# Shaping a nanobody against an ADP ribosyltransferase domain

The starting design is a nanobody that lays its CDR3 loop along the strands of its target, an ADP ribosyltransferase domain-containing protein from Actinopolyspora mortivallis. Its other loops and part of its framework lean against a neighboring target loop. All structures and outcomes here are computed predictions, plausible but untested by experiment.

Target sequence: MALRRYVGEDASTINDTLRNGDAFDREYMSREVEHLRNALDNMPTPENPVVYRDLHVAPENLSKLLDRYVPGETVTEPGFTSASKDLPPEMFGDQPGFERVRMIIDEPKNAVDLEKLNPDEREVLWKNDHRFAVDEVTRDSDGNLKIRLTDVGQKGE

Starting nanobody: QVQLQESGGGLVQAGGSLRLSCAASGRTSSILSMGWFRQAPGTEREFVAAIIWSSGNTYYADSVKGRFTISIDKAKNTVYLQMNSLKPEDTAVYYCAAIAESPFGNTRDYWGQGTQVTVSS

Predicted complex (target, then binder):
Amino acid sequence: MALRRYVGEDASTINDTLRNGDAFDREYMSREVEHLRNALDNMPTPENPVVYRDLHVAPENLSKLLDRYVPGETVTEPGFTSASKDLPPEMFGDQPGFERVRMIIDEPKNAVDLEKLNPDEREVLWKNDHRFAVDEVTRDSDGNLKIRLTDVGQKGE
Amino acid sequence: QVQLQESGGGLVQAGGSLRLSCAASGRTSSILSMGWFRQAPGTEREFVAAIIWSSGNTYYADSVKGRFTISIDKAKNTVYLQMNSLKPEDTAVYYCAAIAESPFGNTRDYWGQGTQVTVSS
């Protein structure tokens, strides 16, 4: 199954190319990106009203993240974006060495539901170049960064 | 998709030593860090020690600095906690924990089932 490979073994390579590659790298990968985009068109829409994307960010990279996620603005994600249907259990609330960022994504209407393909992850996935409205950026009482997003639509739509 | 298995807990006299091990299996290439937390009855779980997988940088709670040492064996995907000069207040269930990335970069926290350490006076 080509889709299983794309959302597993190949996923990080595809996203690294989309996020960090130059125009030649992205053109070289463009066939694989198109195939993954088309495969997702056959997947169901999640019914969840909210989904969660957790990041552990090295402290030196936090300012770059916050420059992109500005309340009241829209961010375009060049890569494929995943999130979990489940709120992860509380774990490393204050682990040194990383900044914990939780993205709370409302109304994932344009995501596809990958649960049947990989039921252990309970994952939803947006196509590359998806746009999210940044509703709020706050810190909780433990100092963890929270970013509230709303699913807007694909770039150019 | 990371499973954690702790070992090495037990009963020890105050001033003694124990070495805890935690073996990781599954999608271990995605591990960013591993560490140890502990919880005594009637208390909240507290951080003990952590190690960043790529750099080897280590971090310790103030209560264990100088007595506990965290280390890794990357070939075995195993983290160790060497606990020396143990005190009764070190009595707790010790949990191994890991942070790992999914293929599209969403990070998840994983926990072992815990191992009991009891320090008698």

Residues are numbered sequentially along each chain, without an antibody scheme. The nanobody's Phe104 sits in a largely hydrophobic pocket, while its Thr107 pairs backbone to backbone with target Asp54. Its Phe37, Ala97, Ile99 and Trp111 gather around target Met91 and Phe92. Each mutant below is made from the best design so far and compared with it.

## Around the target's Phe92 loop

The first mutant combines L32H in CDR1 with I52Y in CDR2, replacing residues that both rest against target Phe98. It is a poorer predicted binder, so the starting design stays. His32 now meets target His56, while Tyr52 hydrogen-bonds to the target backbone at Phe92 and Gly93. These gains may not repay the lost hydrophobic contact with Phe98.

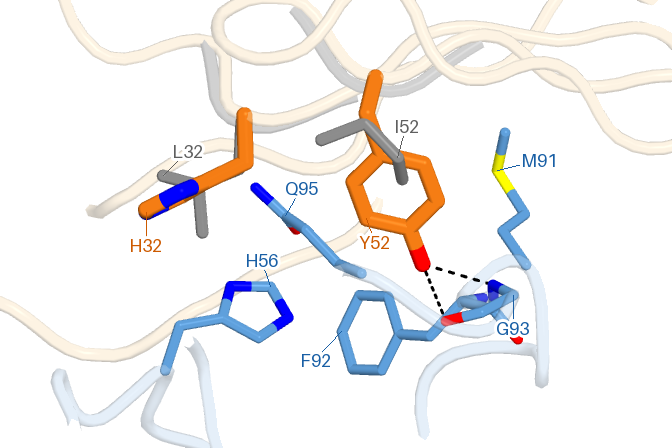
L32H and I52Y near target His56, Phe92, Gly93 and Gln95, with the old binder laid onto the new pose, old side chains gray, new ones orange and target residues blue. Each close-up shows one of several predicted models, with close polar atoms joined by dashes; the discussion ignores those that don't recur across predictions.

In CDR3, I99E replaces a residue touching target His56, Phe92 and Gln95, and D109Y replaces one that touches target Met91 and Phe92 and forms a salt bridge with Arg100. Together they are predicted to boost binding, and both are carried forward. The pose shifts: Glu99 hydrogen-bonds to target His56 and Gln95, while Tyr109 bonds to target Asp54 and Arg100 and lies against Pro88, Pro89 and Phe92. Both side chains offer a polar tip on a nonpolar body, which probably suits this mixed surface.

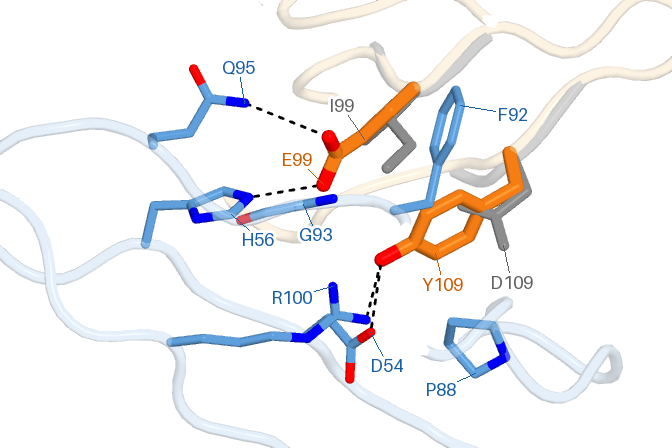
I99E and D109Y among target Asp54, His56, Phe92, Gln95 and Arg100, with the old binder laid onto the new pose.

## The tip and base of CDR3

F104I removes the aromatic ring from the pocket formed by target Val7, Ala11, Phe80, Ser82 and Leu125. Predicted binding is about the same, and phenylalanine stays. Ile104 touches target Tyr6, Ala11 and Ser82, suggesting that a smaller hydrophobic group can serve here.

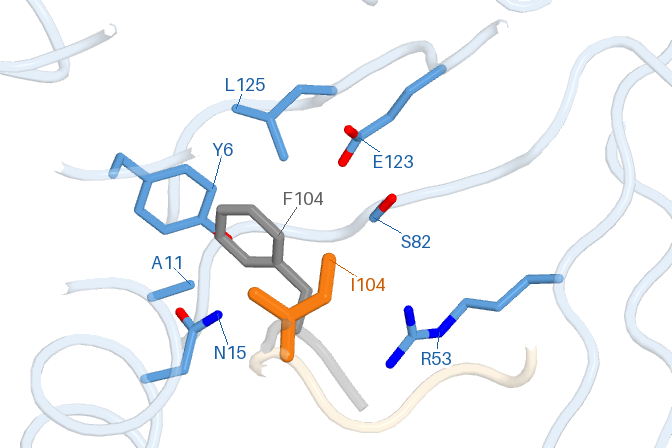
F104I beside target Tyr6, Ala11, Ser82 and Leu125.

G35L and P103A alter lightly engaged residues: the glycine grazes target Phe92, and the proline skims target Val7, Gly8, Ala11 and Ser12. The pair is predicted to diminish binding and is dropped. Ala103 behaves much like proline, but Leu35 finds no lasting partner, and the nanobody's Phe37, Phe47 and Ala97 lose contacts with the Phe92 loop. The leucine may crowd its own neighbors.

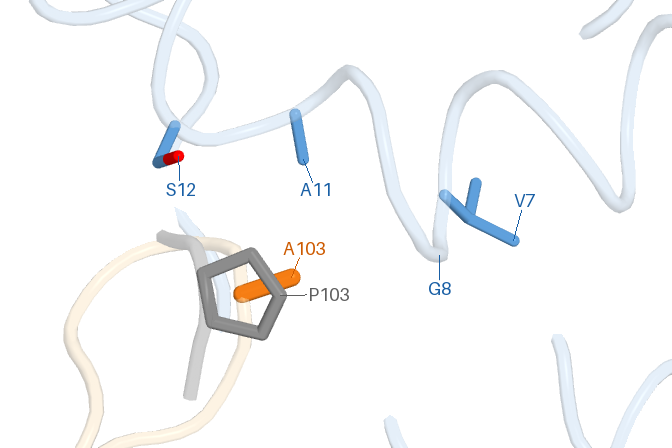
P103A facing target Val7, Gly8, Ala11 and Ser12.

A98L enlarges another residue that only brushes target Phe92. The result is a comparable predicted binder, and alanine is retained. Leu98 makes no steady target contact, so its extra carbons probably add little to the interface.

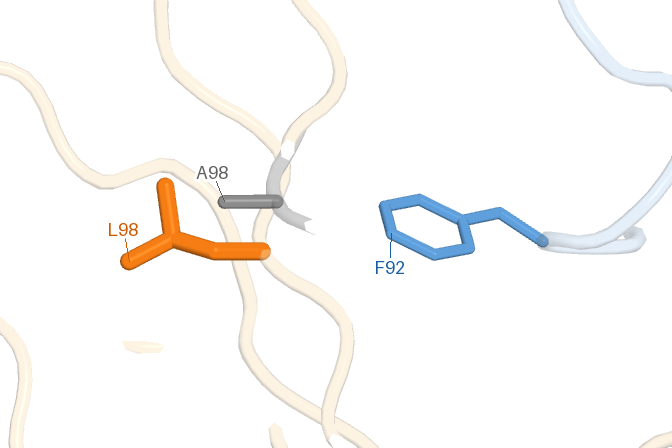
A98L with target Phe92.

## The target's His56 strand and adjoining loop

The next mutant pairs I52W, at a residue now touching target Gln95, with T107V, at the residue hydrogen-bonded to the backbone of target Asp54. It is a better predicted binder and becomes the best design so far. Trp52 reaches target His56, Gln95 and Arg100. Val107 keeps the backbone pairing and lies along target Asp54, Leu55 and His56, and the nanobody's Leu32 also meets His56. Closer packing around this histidine is a plausible cause, though neither mutation is tested alone.

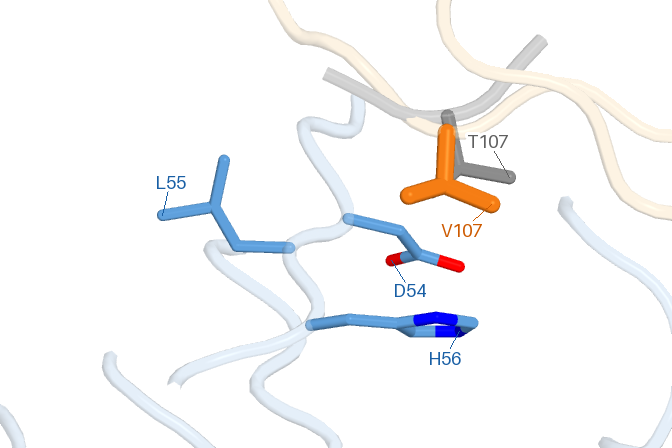
T107V alongside target Asp54, Leu55 and His56.

S33I replaces a small polar CDR1 residue lying against target Phe92. This mutation is predicted to boost binding and is kept. Ile33 touches the same ring, probably giving it a more suitable hydrophobic partner. The nanobody's Trp52 also trades contact with target Gln95 for contact with Gly97 and a hydrogen bond to the Pro96 backbone.

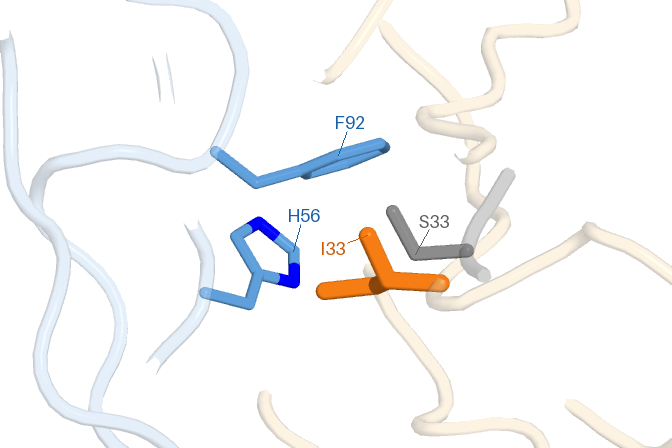
S33I near target His56 and Phe92.

## Small side chains and CDR1

G35L now comes with S102L, at residues in glancing contact with target Phe92 and Ser82, respectively. The mutant is a far poorer predicted binder and is discarded. Leu35 still hardly reaches Phe92, and the nanobody's Ile33 and Phe37 lose contacts with that loop. Leu102 lies near target Glu121 and Glu123, an unpromising setting for a hydrocarbon. Either mutation could be responsible.

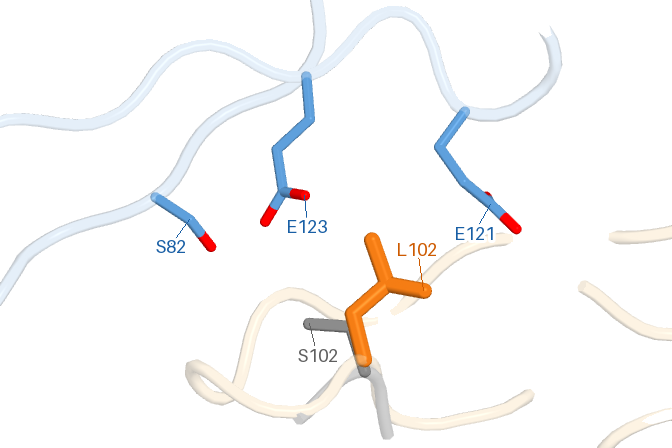
S102L near target Ser82, Glu121 and Glu123.

G35N alone puts a polar side chain on the glycine beside target Phe92. It is predicted to diminish binding, so glycine remains. Asn35 gains no stable partner, and the nanobody's Ile33 and Phe37 again lose their hold on target Phe92 and Met91. Since polar and nonpolar replacements accompany similar losses, the likely problem is size.

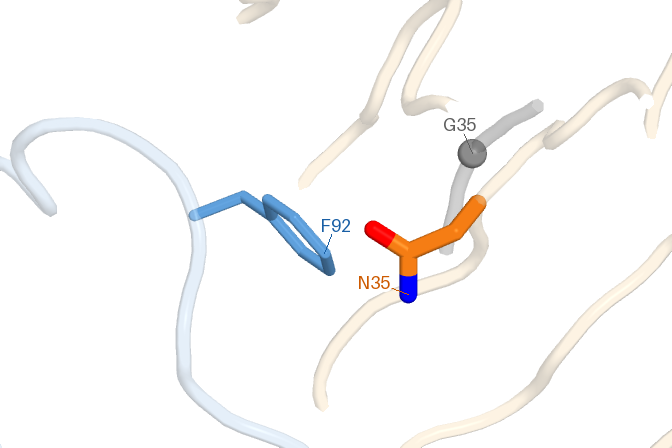
G35N with target Phe92.

L32N swaps the leucine resting on target His56 for a polar residue of similar size. Predicted binding diminishes sharply, and leucine stays. Asn32 scarcely reaches the histidine, while the nanobody's Phe47 loses target Phe92 and Gln95. Leucine's nonpolar surface appears to help seat this side of the interface, which is consistent with the earlier mutant containing L32H.

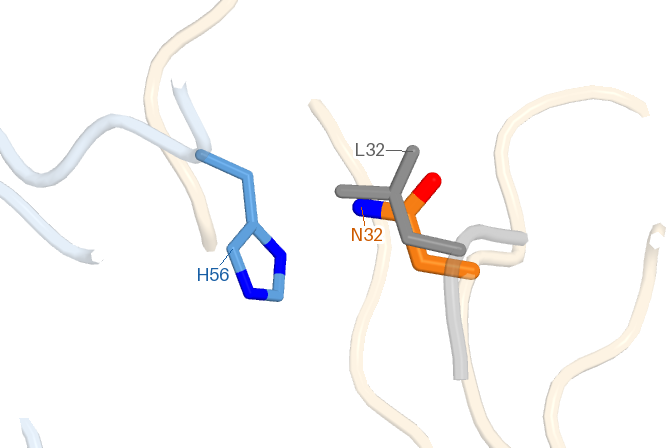
L32N beside target His56.

## Along CDR3

F104N changes the pocket-filling phenylalanine, and V107L lengthens the valine lying along target Asp54 to His56. Together they make a much poorer predicted binder, and neither is kept. Asn104 retains its backbone bond to target Arg53 but, of the former pocket partners, touches only Ser82. Leu107 preserves valine's contacts. This points toward the vacated hydrophobic pocket, although a cost from leucine cannot be excluded.

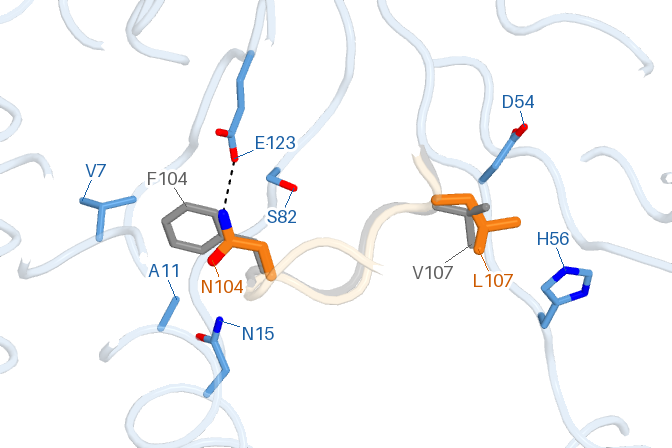
F104N and V107L with target Val7, Ala11, Asp54, His56 and Ser82.

P103W replaces the proline touching target Val7, while V107S makes the valine on the target strand smaller and polar. The combination is predicted to diminish binding greatly and is set aside. Trp103 meets target Gly8 and Glu9. Ser107 keeps the backbone pairing but loses target Leu55 and His56, and the nanobody's Leu32 also loses His56. Thinner packing along the strand may be to blame, as may the bulky tryptophan.

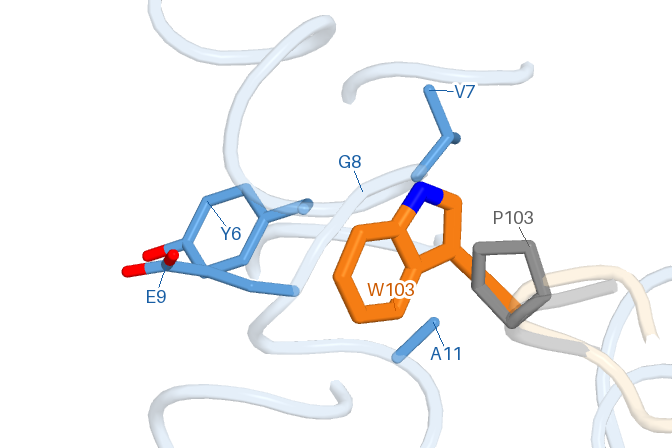
P103W near target Val7, Gly8 and Glu9.

Y109W enlarges the tyrosine that hydrogen-bonds to target Asp54 and nestles against Pro88, Pro89 and Met91. The mutant is a far poorer predicted binder, so tyrosine stays. Trp109 touches target Pro89 and Phe92 but makes no bond to Asp54. Tryptophan lacks the hydroxyl, and its broader ring probably fits this space badly.

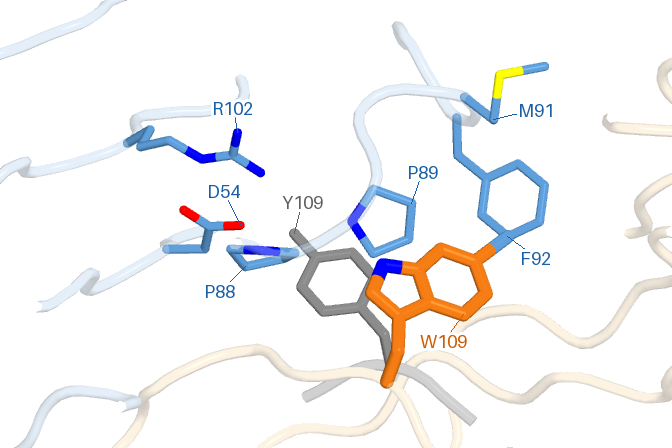
Y109W among target Asp54, Pro88, Pro89, Met91 and Phe92.

Y110K places a positive charge where tyrosine only skims target Met91 and Glu121. Predicted binding is essentially unchanged, and the mutation is not adopted. Lys110 does form a salt bridge with Glu121, but the attraction may merely offset the cost of drawing both charges out of water.

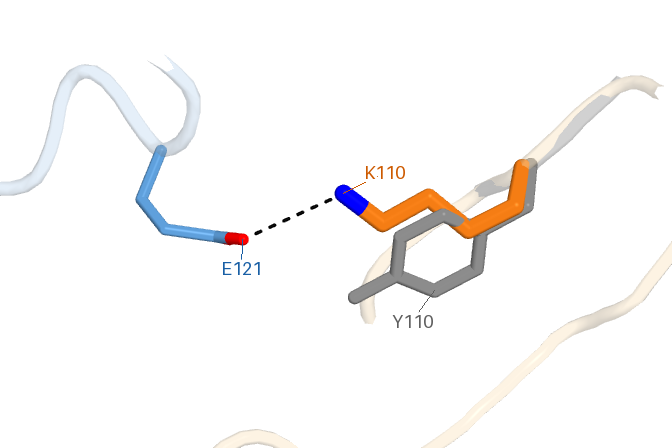
Y110K with target Glu121.

N106Q extends an amide that touches target Arg53 and hydrogen-bonds to Ser84 and the Asp54 backbone. It makes little difference to predicted binding, so asparagine remains. Gln106 bonds instead to target Ser82 and the Ser84 backbone, while the nanobody's Arg108 loses its bond to Ser84. One polar network seems to substitute for another.

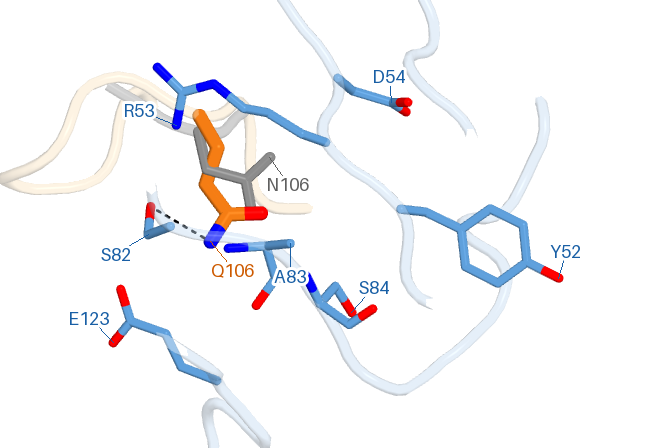
N106Q beside target Arg53, Asp54, Ser82, Ala83 and Ser84.

## The hydrophobic pocket and the Phe92 loop

A50W and F104W add bulk at separate sites, the CDR2 alanine against target Phe92 and the phenylalanine in the pocket. This mutant is a poorer predicted binder and is not retained. Trp50 touches target Phe92 and Gln95, both of which the nanobody's Phe47 loses. Trp104 gives up target Val7 and reaches Ile14, Asn15 and Leu36. The larger rings may displace contacts more useful than those they create.

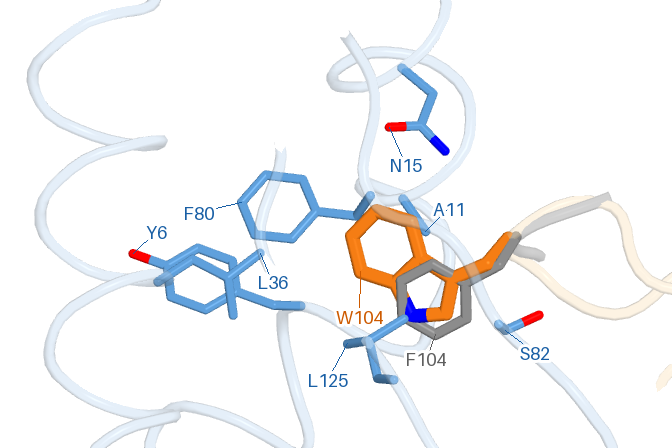
F104W among target Ala11, Asn15, Leu36, Phe80 and Leu125.

F104Y adds a hydroxyl to the ring in the pocket, and Y110S trims the tyrosine loosely adjoining target Met91 and Glu121. Predicted binding holds roughly level, and the best design so far stands. Tyr104 touches target Tyr6, Val7, Ser82 and Leu125, while Ser110 just grazes Met91. The pocket apparently accepts a similar ring, and position 110 again seems to matter little.

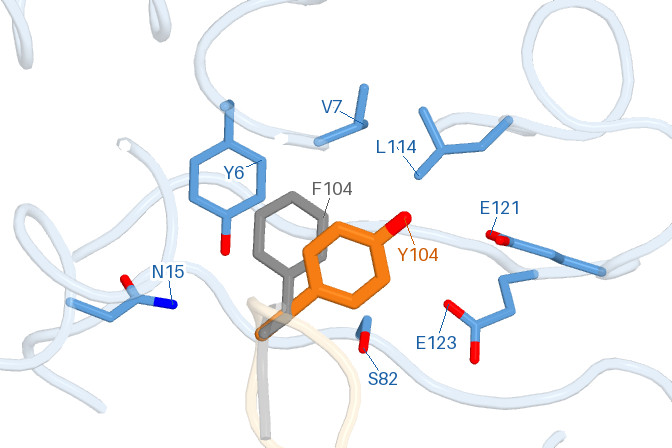
F104Y near target Tyr6, Val7 and Ser82.

A98E puts a charge on the alanine that brushes target Met91 and Phe92, while Y109A cuts back the tyrosine spanning target Asp54 and the loop prolines. The pair is predicted to diminish binding and is dropped. Glu98 remains marginal, whereas Ala109 keeps target Pro89 and Met91 but loses Asp54 and Pro88. Removing the tyrosine is the likelier cause, though the added charge may contribute.

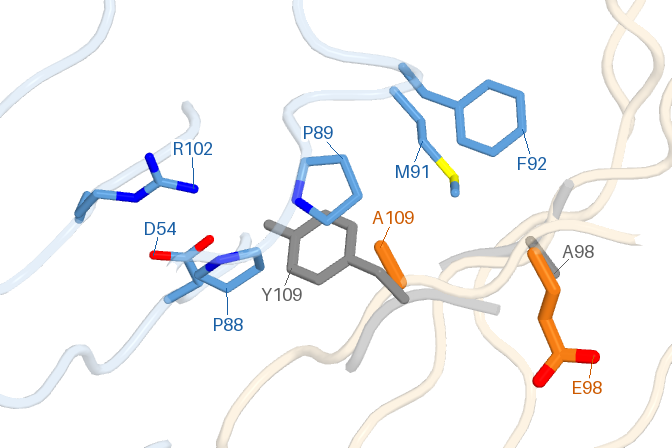
A98E and Y109A with target Asp54, Pro88, Pro89, Met91 and Phe92.

## The whole interface

The best design overall carries S33I, I52W, I99E, T107V and D109Y. It is a far better predicted binder than the starting nanobody, and its interface is modelled with confidence.

Final nanobody: QVQLQESGGGLVQAGGSLRLSCAASGRTSSILIMGWFRQAPGTEREFVAAIWWSSGNTYYADSVKGRFTISIDKAKNTVYLQMNSLKPEDTAVYYCAAEAESPFGNVRYYWGQGTQVTVSS

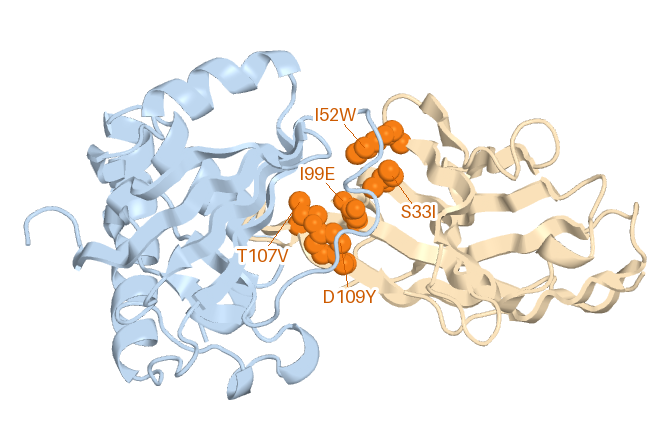
The final complex, with the target pale blue, the binder pale orange and side chains that differ from the start shown as orange spheres.

The predictions favor a binder that holds the target's Asp54 to His56 strand and its Phe92 loop together. On the nanobody, this means hydrophobic Leu32 and Ile33 against target His56 and Phe92, respectively, and a tyrosine at 109 that bonds to target Asp54 while covering the loop prolines. The nanobody's broad Trp52, hydrogen-bonding Glu99 and compact Val107 surround target His56, although each was gained as half of a pair. Its framework aromatics Phe37, Phe47 and Trp111 help enclose the target loop.

At nanobody position 104, the predictions favor a moderately large hydrophobic group, with phenylalanine, isoleucine and apparently tyrosine all serving. Positions 106 and 110 tolerate the replacements tried, as 98 does leucine, without predicted benefit. The clearest things to avoid are a sizeable side chain at 35, a polar residue at 32 and tryptophan at 109. Paired mutants also argue, less firmly, against asparagine or tryptophan at 104, serine at 107, alanine at 109 and added bulk at 50, 102 or 103.